The target was a TfoX N-terminal domain protein from Alphaproteobacteria, and the sequence used may be just one domain of it.

Target sequence: MPVSRDYLDHVLELLAPLGPVKARAMFGGCSLSLDGASFALIADDVLYLKADAQNRPAFEAAGCRPFAPFEDRPQQTMSYYPPPETAFDDTDELLAWARPAVSAALRAKAAKKPARTKAPRTKP

Starting design, a 65-residue minibinder: NDEEKAELLEIMERFREALEENRSGINPTPAAIPLHLEAEEFGDPDIKRRMRELKRILREYRRRQ

Predicted complex (target, then binder):
Amino acid sequence: MPVSRDYLDHVLELLAPLGPVKARAMFGGCSLSLDGASFALIADDVLYLKADAQNRPAFEAAGCRPFAPFEDRPQQTMSYYPPPETAFDDTDELLAWARPAVSAALRAKAAKKPARTKAPRTKP
Amino acid sequence: NDEEKAELLEIMERFREALEENRSGINPTPAAIPLHLEAEEFGDPDIKRRMRELKRILREYRRRQ
């Protein structure tokens, strides 16, 4: 079954203050993006938020574990974390986790196009 | 960067191995989502080509279910 409509609708409702979040279906789940920057995904009706070096420590301090797609290889992870379960009971708390994930997505997008505010150049 | 590219390719290769080994009790499908997103974000032609191949292998894996 694809992502639960009720789950997706609930997540989108809680995240609405971020702005016009776009959901895109893929591989039985979906991705969530703002301004073309993917900051989250839903797989098996679990929300995962994008993390990089700046927001990862907060997830780890809360005891959240990163996505590990291969059960027999728990060290092989990807930098996406579910927020604590209690975050879904409080819109402000979920946003506190999601805003840094949006920032991580924007940082990743900017890193792929350095010097965008200047004319394209061949030197860094 | 090159290090990020190498790490992504390594995860993609392990995803391919998991699909081909047909490991019991392991569903690799959820990994396709972040792999696809990272591939789009990276934008490198080699990464995109590899992701396209992985999607084809995943489709074959699902037909065997």

The site on the target combined nonpolar strand residues, including M26, L41 and A43, with loops bearing F27, F67, F70, M78 and Y80. It also held the charged residues R24, K50 and R73. The binder met this surface mainly through its second helix, with further contacts from the first and third. All structures and outcomes here are predictions from computer models of the complex, not measurements.

## Variant 1: N1Q, P30H, I33W

Together, N1Q, P30H and I33W were predicted to impair binding severely. On binder helix 2, P30 had rested against target F67 and I33 among target M26, F27, G29, L41 and A43, while N1 had no lasting contact. The variant could not be placed reliably. Oversized rings may have been responsible, though no substitution was tested alone.

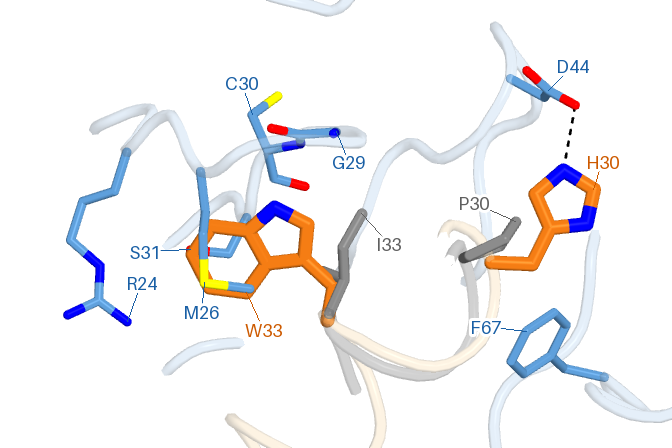
I33W and P30H, with old side chains gray, new ones orange and target residues, including M26, G29 and F67, blue. Dashes in these pictures mark polar contacts in a single prediction; the text goes by what most predictions agree on, which may be fewer bonds.

## Variant 2: I33S, L37H, E41K

The predicted effect of I33S, L37H and E41K was strongly negative. Binder I33 and L37 had both covered target M26 and L41, and binder E41 had formed a salt bridge with target K50. No dependable complex emerged, plausibly because helix 2 lost nonpolar surface and gained a repelling charge.

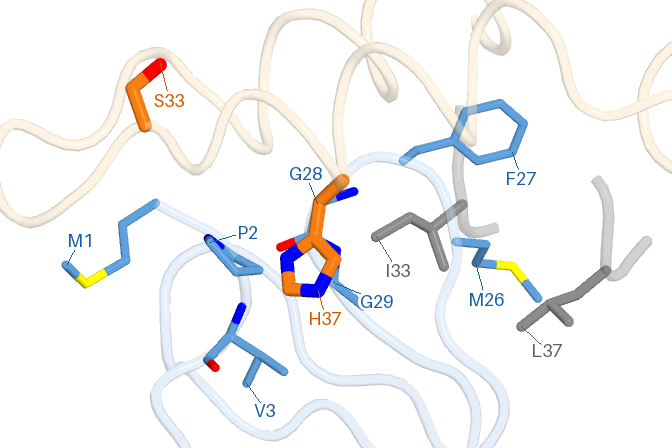
I33S and L37H, overlaid on the earlier design's pose, with target M26, F27 and G29.

## Variant 3: R14L, T29I, A31E

R14L, T29I and A31E were expected to hurt greatly. Binder R14 had lain against target F70 and Q76, binder T29 against target F27, and binder A31 against target P69. A glutamate may be poorly suited beside that nonpolar proline, but the new arrangement was too uncertain to interpret.

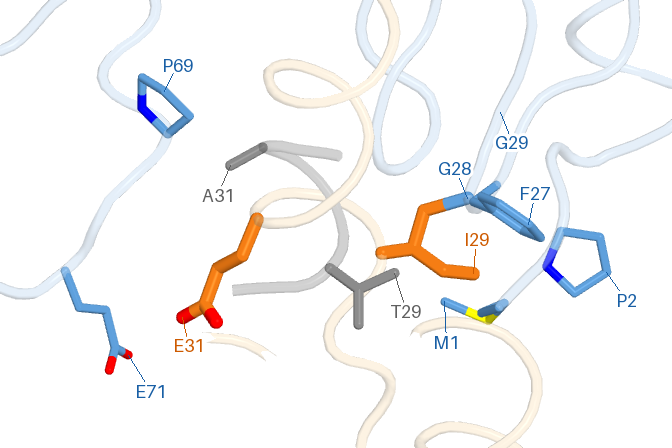
A31E and T29I with target F27, P69 and E71.

## Variant 4: H36V, K55I

H36V and K55I were predicted to be tolerated, with about no change in binding, and were not kept. Both new side chains still met target F27, although the small valine lost the histidine's contact with target M26. The charge at binder position 55, on helix 3, therefore seemed dispensable here.

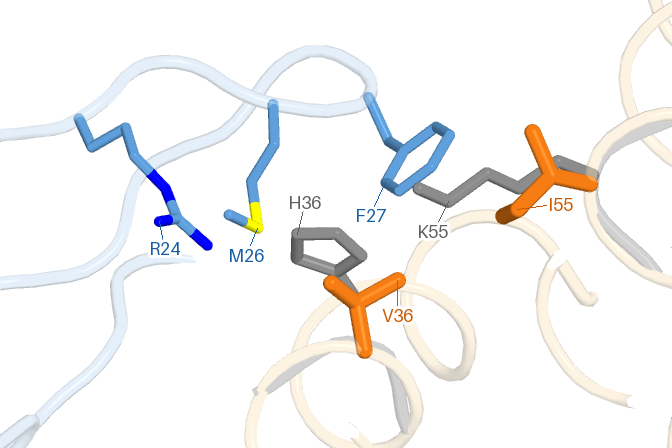
H36V and K55I with target R24, M26 and F27.

## Variant 5: F15N, E38F

Pairing F15N with E38F was predicted to be very damaging. Binder F15 had leaned on target F70, while binder E38 had a salt bridge to target K50 and a hydrogen bond to target Y80. Without a trustworthy model, lost aromatic packing and excess bulk at position 38 both remained possible causes.

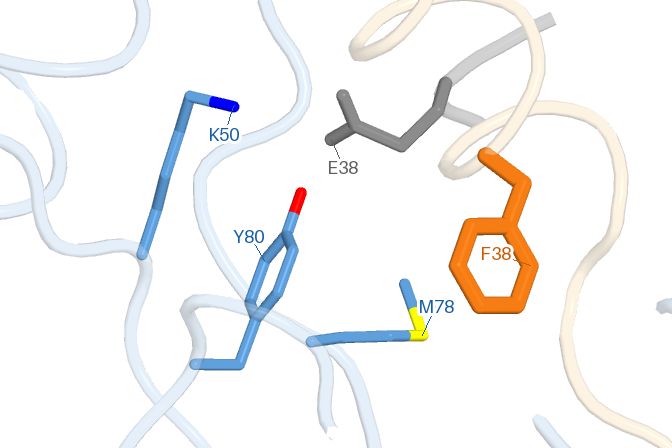
E38F with target K50, M78 and Y80.

## Variant 6: E4M, F15A, L35Y

E4M, F15A and L35Y were predicted to weaken binding sharply. Binder E4 had only grazed target K112, whereas binder L35 had sat against target M78. The binder's placement was again unclear. Removing the ring that met target F70, or crowding M78 with tyrosine, could have accounted for this.

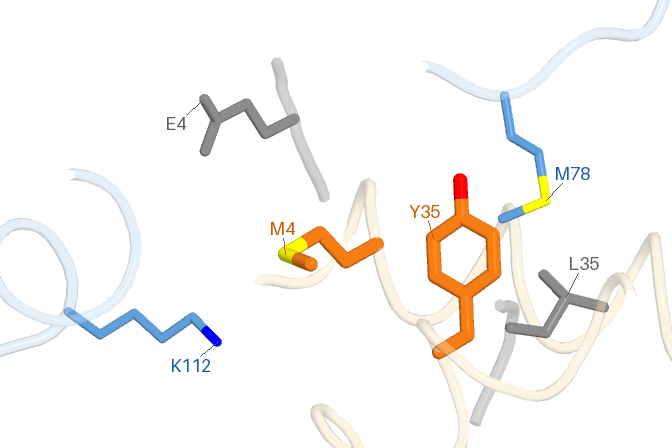
L35Y and E4M with target M78 and K112.

## Variant 7: E4P, I26V, H36I

E4P, I26V and H36I were predicted to improve binding greatly, and this variant replaced the starting design as the running best. Binder P4 and V26 made no persistent contact, while I36 covered target M26 and F27 as the histidine had. A wholly nonpolar side chain may suit that pair better, though its contribution was not isolated.

Elsewhere, binder R14 gained a salt bridge to target D72 and binder R59 reached target F27. Binder I33 and L37 drew away from target F27 and M26, respectively.

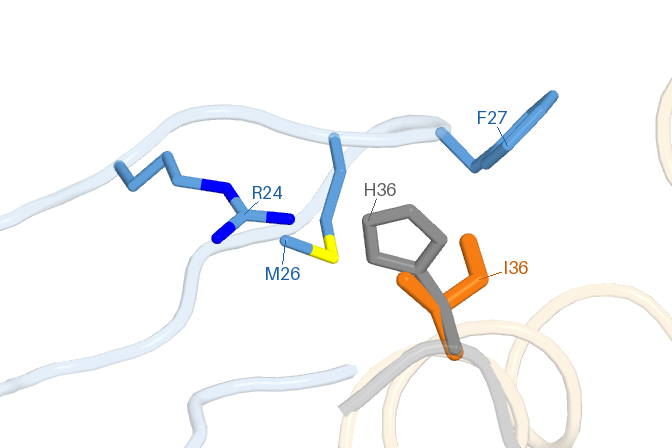
H36I with target R24, M26 and F27.

## Variant 8: A32L, P34L, E38W

A32L, P34L and E38W had a strongly negative predicted effect. Binder L32 settled against target F27, and L34 kept the proline's target partners, L41, F67, M78 and Y80. Binder W38 exchanged polar bonds to target K50 and Y80 for contact with M78. The combined bulk may have shifted helix 2, whose E41 also left target A108.

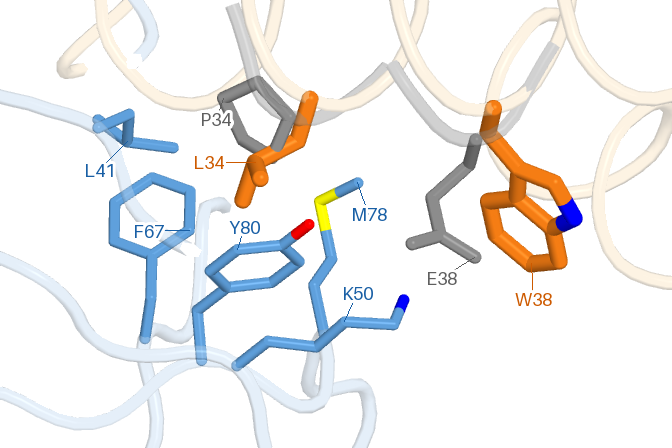
P34L and E38W with target L41, K50, F67, M78 and Y80.

## Variant 9: L35V, R62H

L35V with R62H was expected to hurt badly. Binder V35 still touched target M78, but H62, on helix 3, lost the arginine's contact with target F27. Shorter reach at either position was a plausible cause.

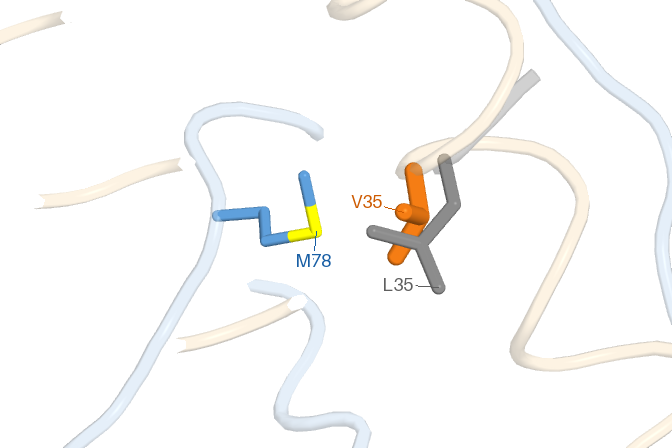
L35V with target M78.

## Variant 10: P34S, E38A

P34S and E38A were predicted to be advantageous, and both entered the running best. Binder S34 kept target M78 and Y80 but released L41 and F67. Binder A38 gave up the bonds to target K50 and Y80 and merely brushed M78.

The gains lay elsewhere. In the binder's loop, G25 formed a backbone hydrogen bond with target E71 and V26 met target F70, while binder R14 traded its bridge to target D72 for a hydrogen bond to Q76. Smaller side chains perhaps let the binder settle differently, so a salt bridge was not necessarily worth preserving.

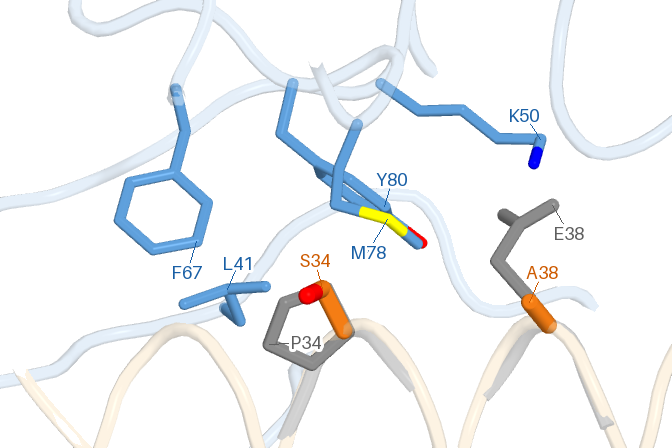
P34S and E38A with target L41, K50, F67, M78 and Y80.

## Variant 11: T29Y, K55W

T29Y and K55W were predicted to impair binding substantially. Binder T29 had fitted against target G28 and A43, whereas the tyrosine lay against target M1 and F27. Binder W55 stayed on F27, but binder R59 lost that contact and R62 lost its hydrogen bond to the F27 backbone. The large rings may have displaced useful neighbors.

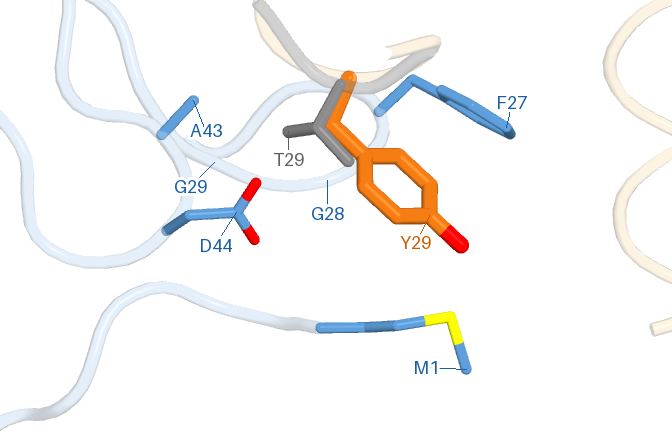
T29Y with target M1, F27, G28 and A43.

## Variant 12: A32L, E40L

The predicted effect of A32L with E40L was very negative. Binder L40 retained a backbone hydrogen bond to target K112 but could not replace the salt bridge to target R24. Binder L32 again met target F27, and the binder's loop lost its hold on target F70 and E71. Either the missing charge or the added bulk could have mattered.

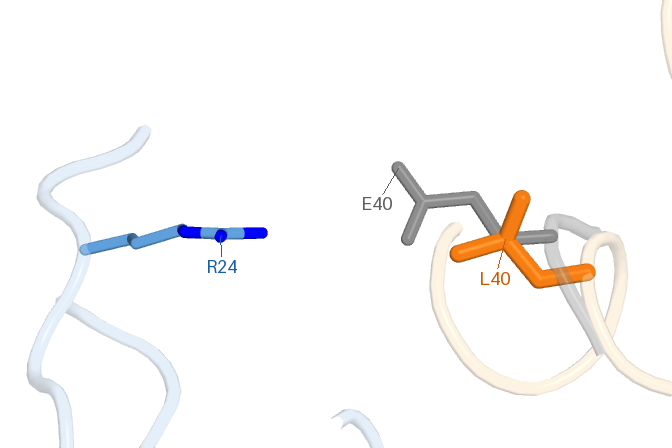
E40L with target R24.

## Variant 13: I33M, L35F, E40R

I33M, L35F and E40R were predicted to be highly damaging. Binder M33 added target C30 to its contacts, and F35 remained on target M78. Binder R40, however, placed a positive charge beside target R24. Turning attraction into repulsion was the most obvious suspect, although the other substitutions may have contributed.

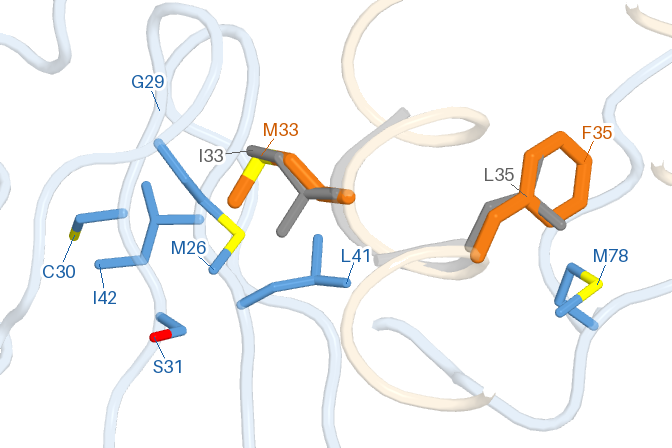
I33M and L35F with target M26, C30, L41 and M78.

## Variant 14: E10R, R14D, F42L

E10R, R14D and F42L were predicted to weaken binding greatly. Binder D14 kept its contacts with target F70 and Q76 and gained a salt bridge to target R73. Binder R10 only skimmed Q76, L42 had no stable partner, and binder I11 slipped off target F70. These contacts did not explain so large a loss.

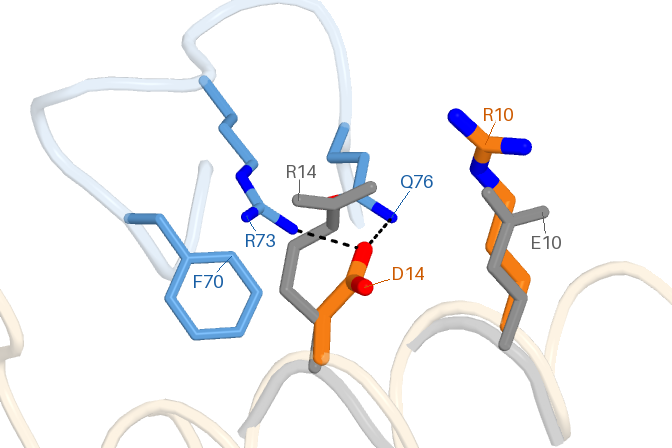
R14D and E10R with target F70, R73 and Q76.

## Variant 15: A31L, L37R, R62M

A31L, L37R and R62M were expected to hurt. Binder L31 spread across target F67, P69, F70 and M78, but binder F15 lost F70. Binder R37 hydrogen-bonded to target S31 and S38, yet left target L41 and came near the like-charged R24. Binder M62 lacked the arginine's hydrogen bond to the target F27 backbone. The new contacts apparently did not repay these costs.

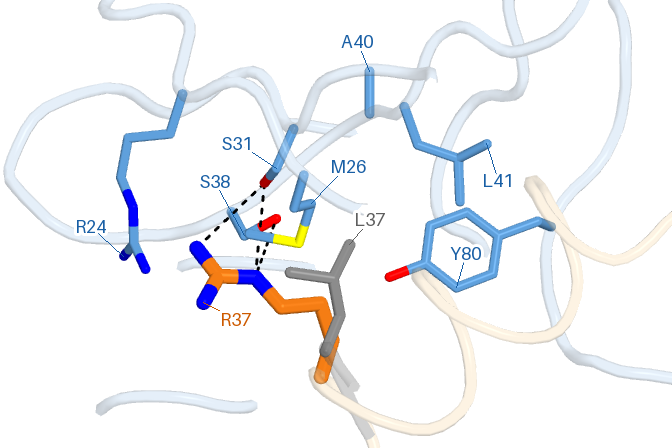
L37R with target R24, S31, S38 and L41.

## Variant 16: I33V, K55F, R62P

I33V, K55F and R62P were predicted to impair binding severely. Binder V33 kept target M26 and L41 but not G29. Binder F55 remained on target F27, while P62 and R59 no longer reached it. Proline lacks the backbone hydrogen-bond donor that helices use, so it may have disturbed helix 3.

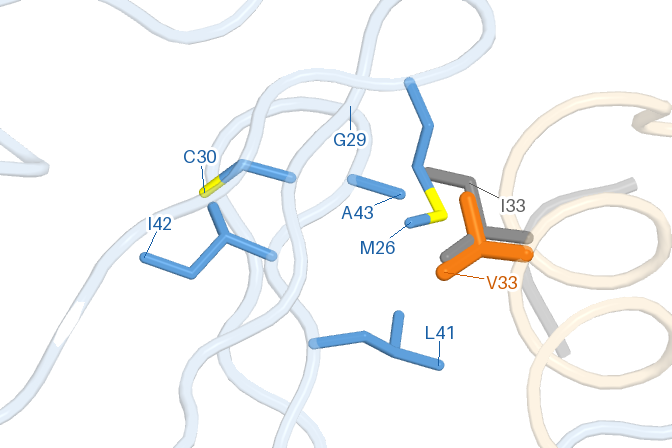
I33V with target M26, G29 and L41.

## Variant 17: E10R, N27K, I33V

E10R, N27K and I33V were predicted to strengthen binding, and all were kept. In the binder's loop, K27 exchanged the asparagine's hydrogen bond to target D44 for packing against target F67 and a backbone hydrogen bond with P69. Binder V33 retained target M26, G29 and L41, and R10 hardly reached target Q76.

The loop contacts offered the likeliest explanation, though N27K was not tested alone. The result also suggested that the losses in variants 14 and 16 owed more to the substitutions accompanying E10R and I33V.

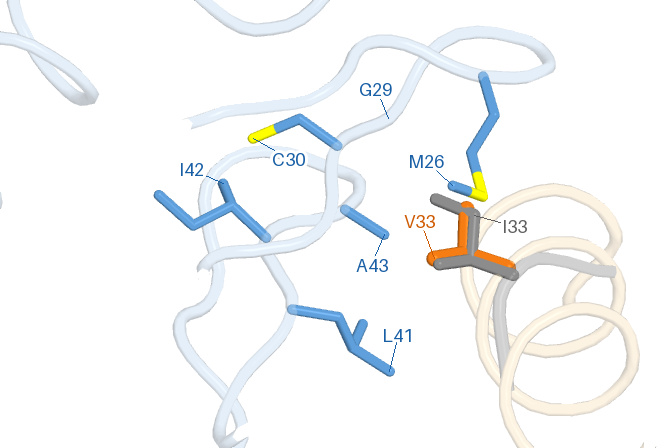
I33V with target M26, G29, C30 and L41.

## The final design

Variant 17 was the best overall, with a confidently modeled interface and far better predicted binding than the start. It carried E4P, E10R, I26V, N27K, I33V, P34S, H36I and E38A.

Final sequence: NDEPKAELLRIMERFREALEENRSGVKPTPAAVSLILAAEEFGDPDIKRRMRELKRILREYRRRQ

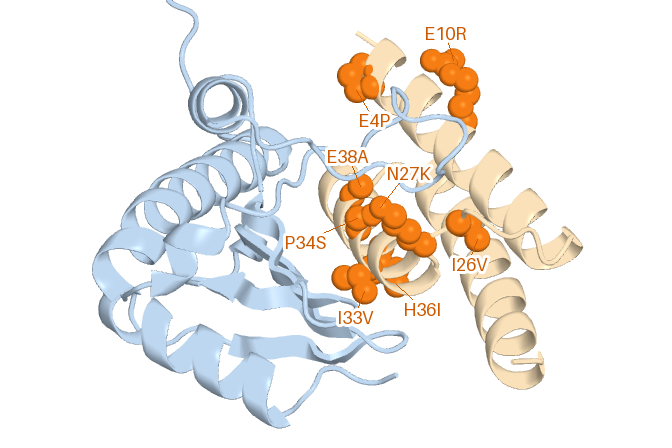
The whole final complex, with the target pale blue, the binder pale orange and side chains that differ from the start as orange spheres.

The predictions favored a binder helix 2 with moderately sized aliphatic side chains: valine or isoleucine at 33 against target M26 and L41, leucine at 35 against M78, isoleucine at 36 against M26 and F27, and leucine at 37 against L41. Around these, they favored small residues at binder positions 29, 31, 32, 34 and 38, and glutamates at 40 and 41 facing target R24 and K50.

On the flanks, the preferred models covered target F70 with binder I11, R14, F15 and V26, and paired the backbone of binder G25 and K27 with target E71 and P69. They surrounded target F27 with the long side chains of binder K55, L58, R59 and R62.

Although substitutions always came in groups, the predictions argued against adding bulky rings to helix 2, placing positive charge near target R24 or K50, removing the ring of binder F15, and shortening binder R62. Extra contacts or a new salt bridge did not by themselves ensure better predicted binding.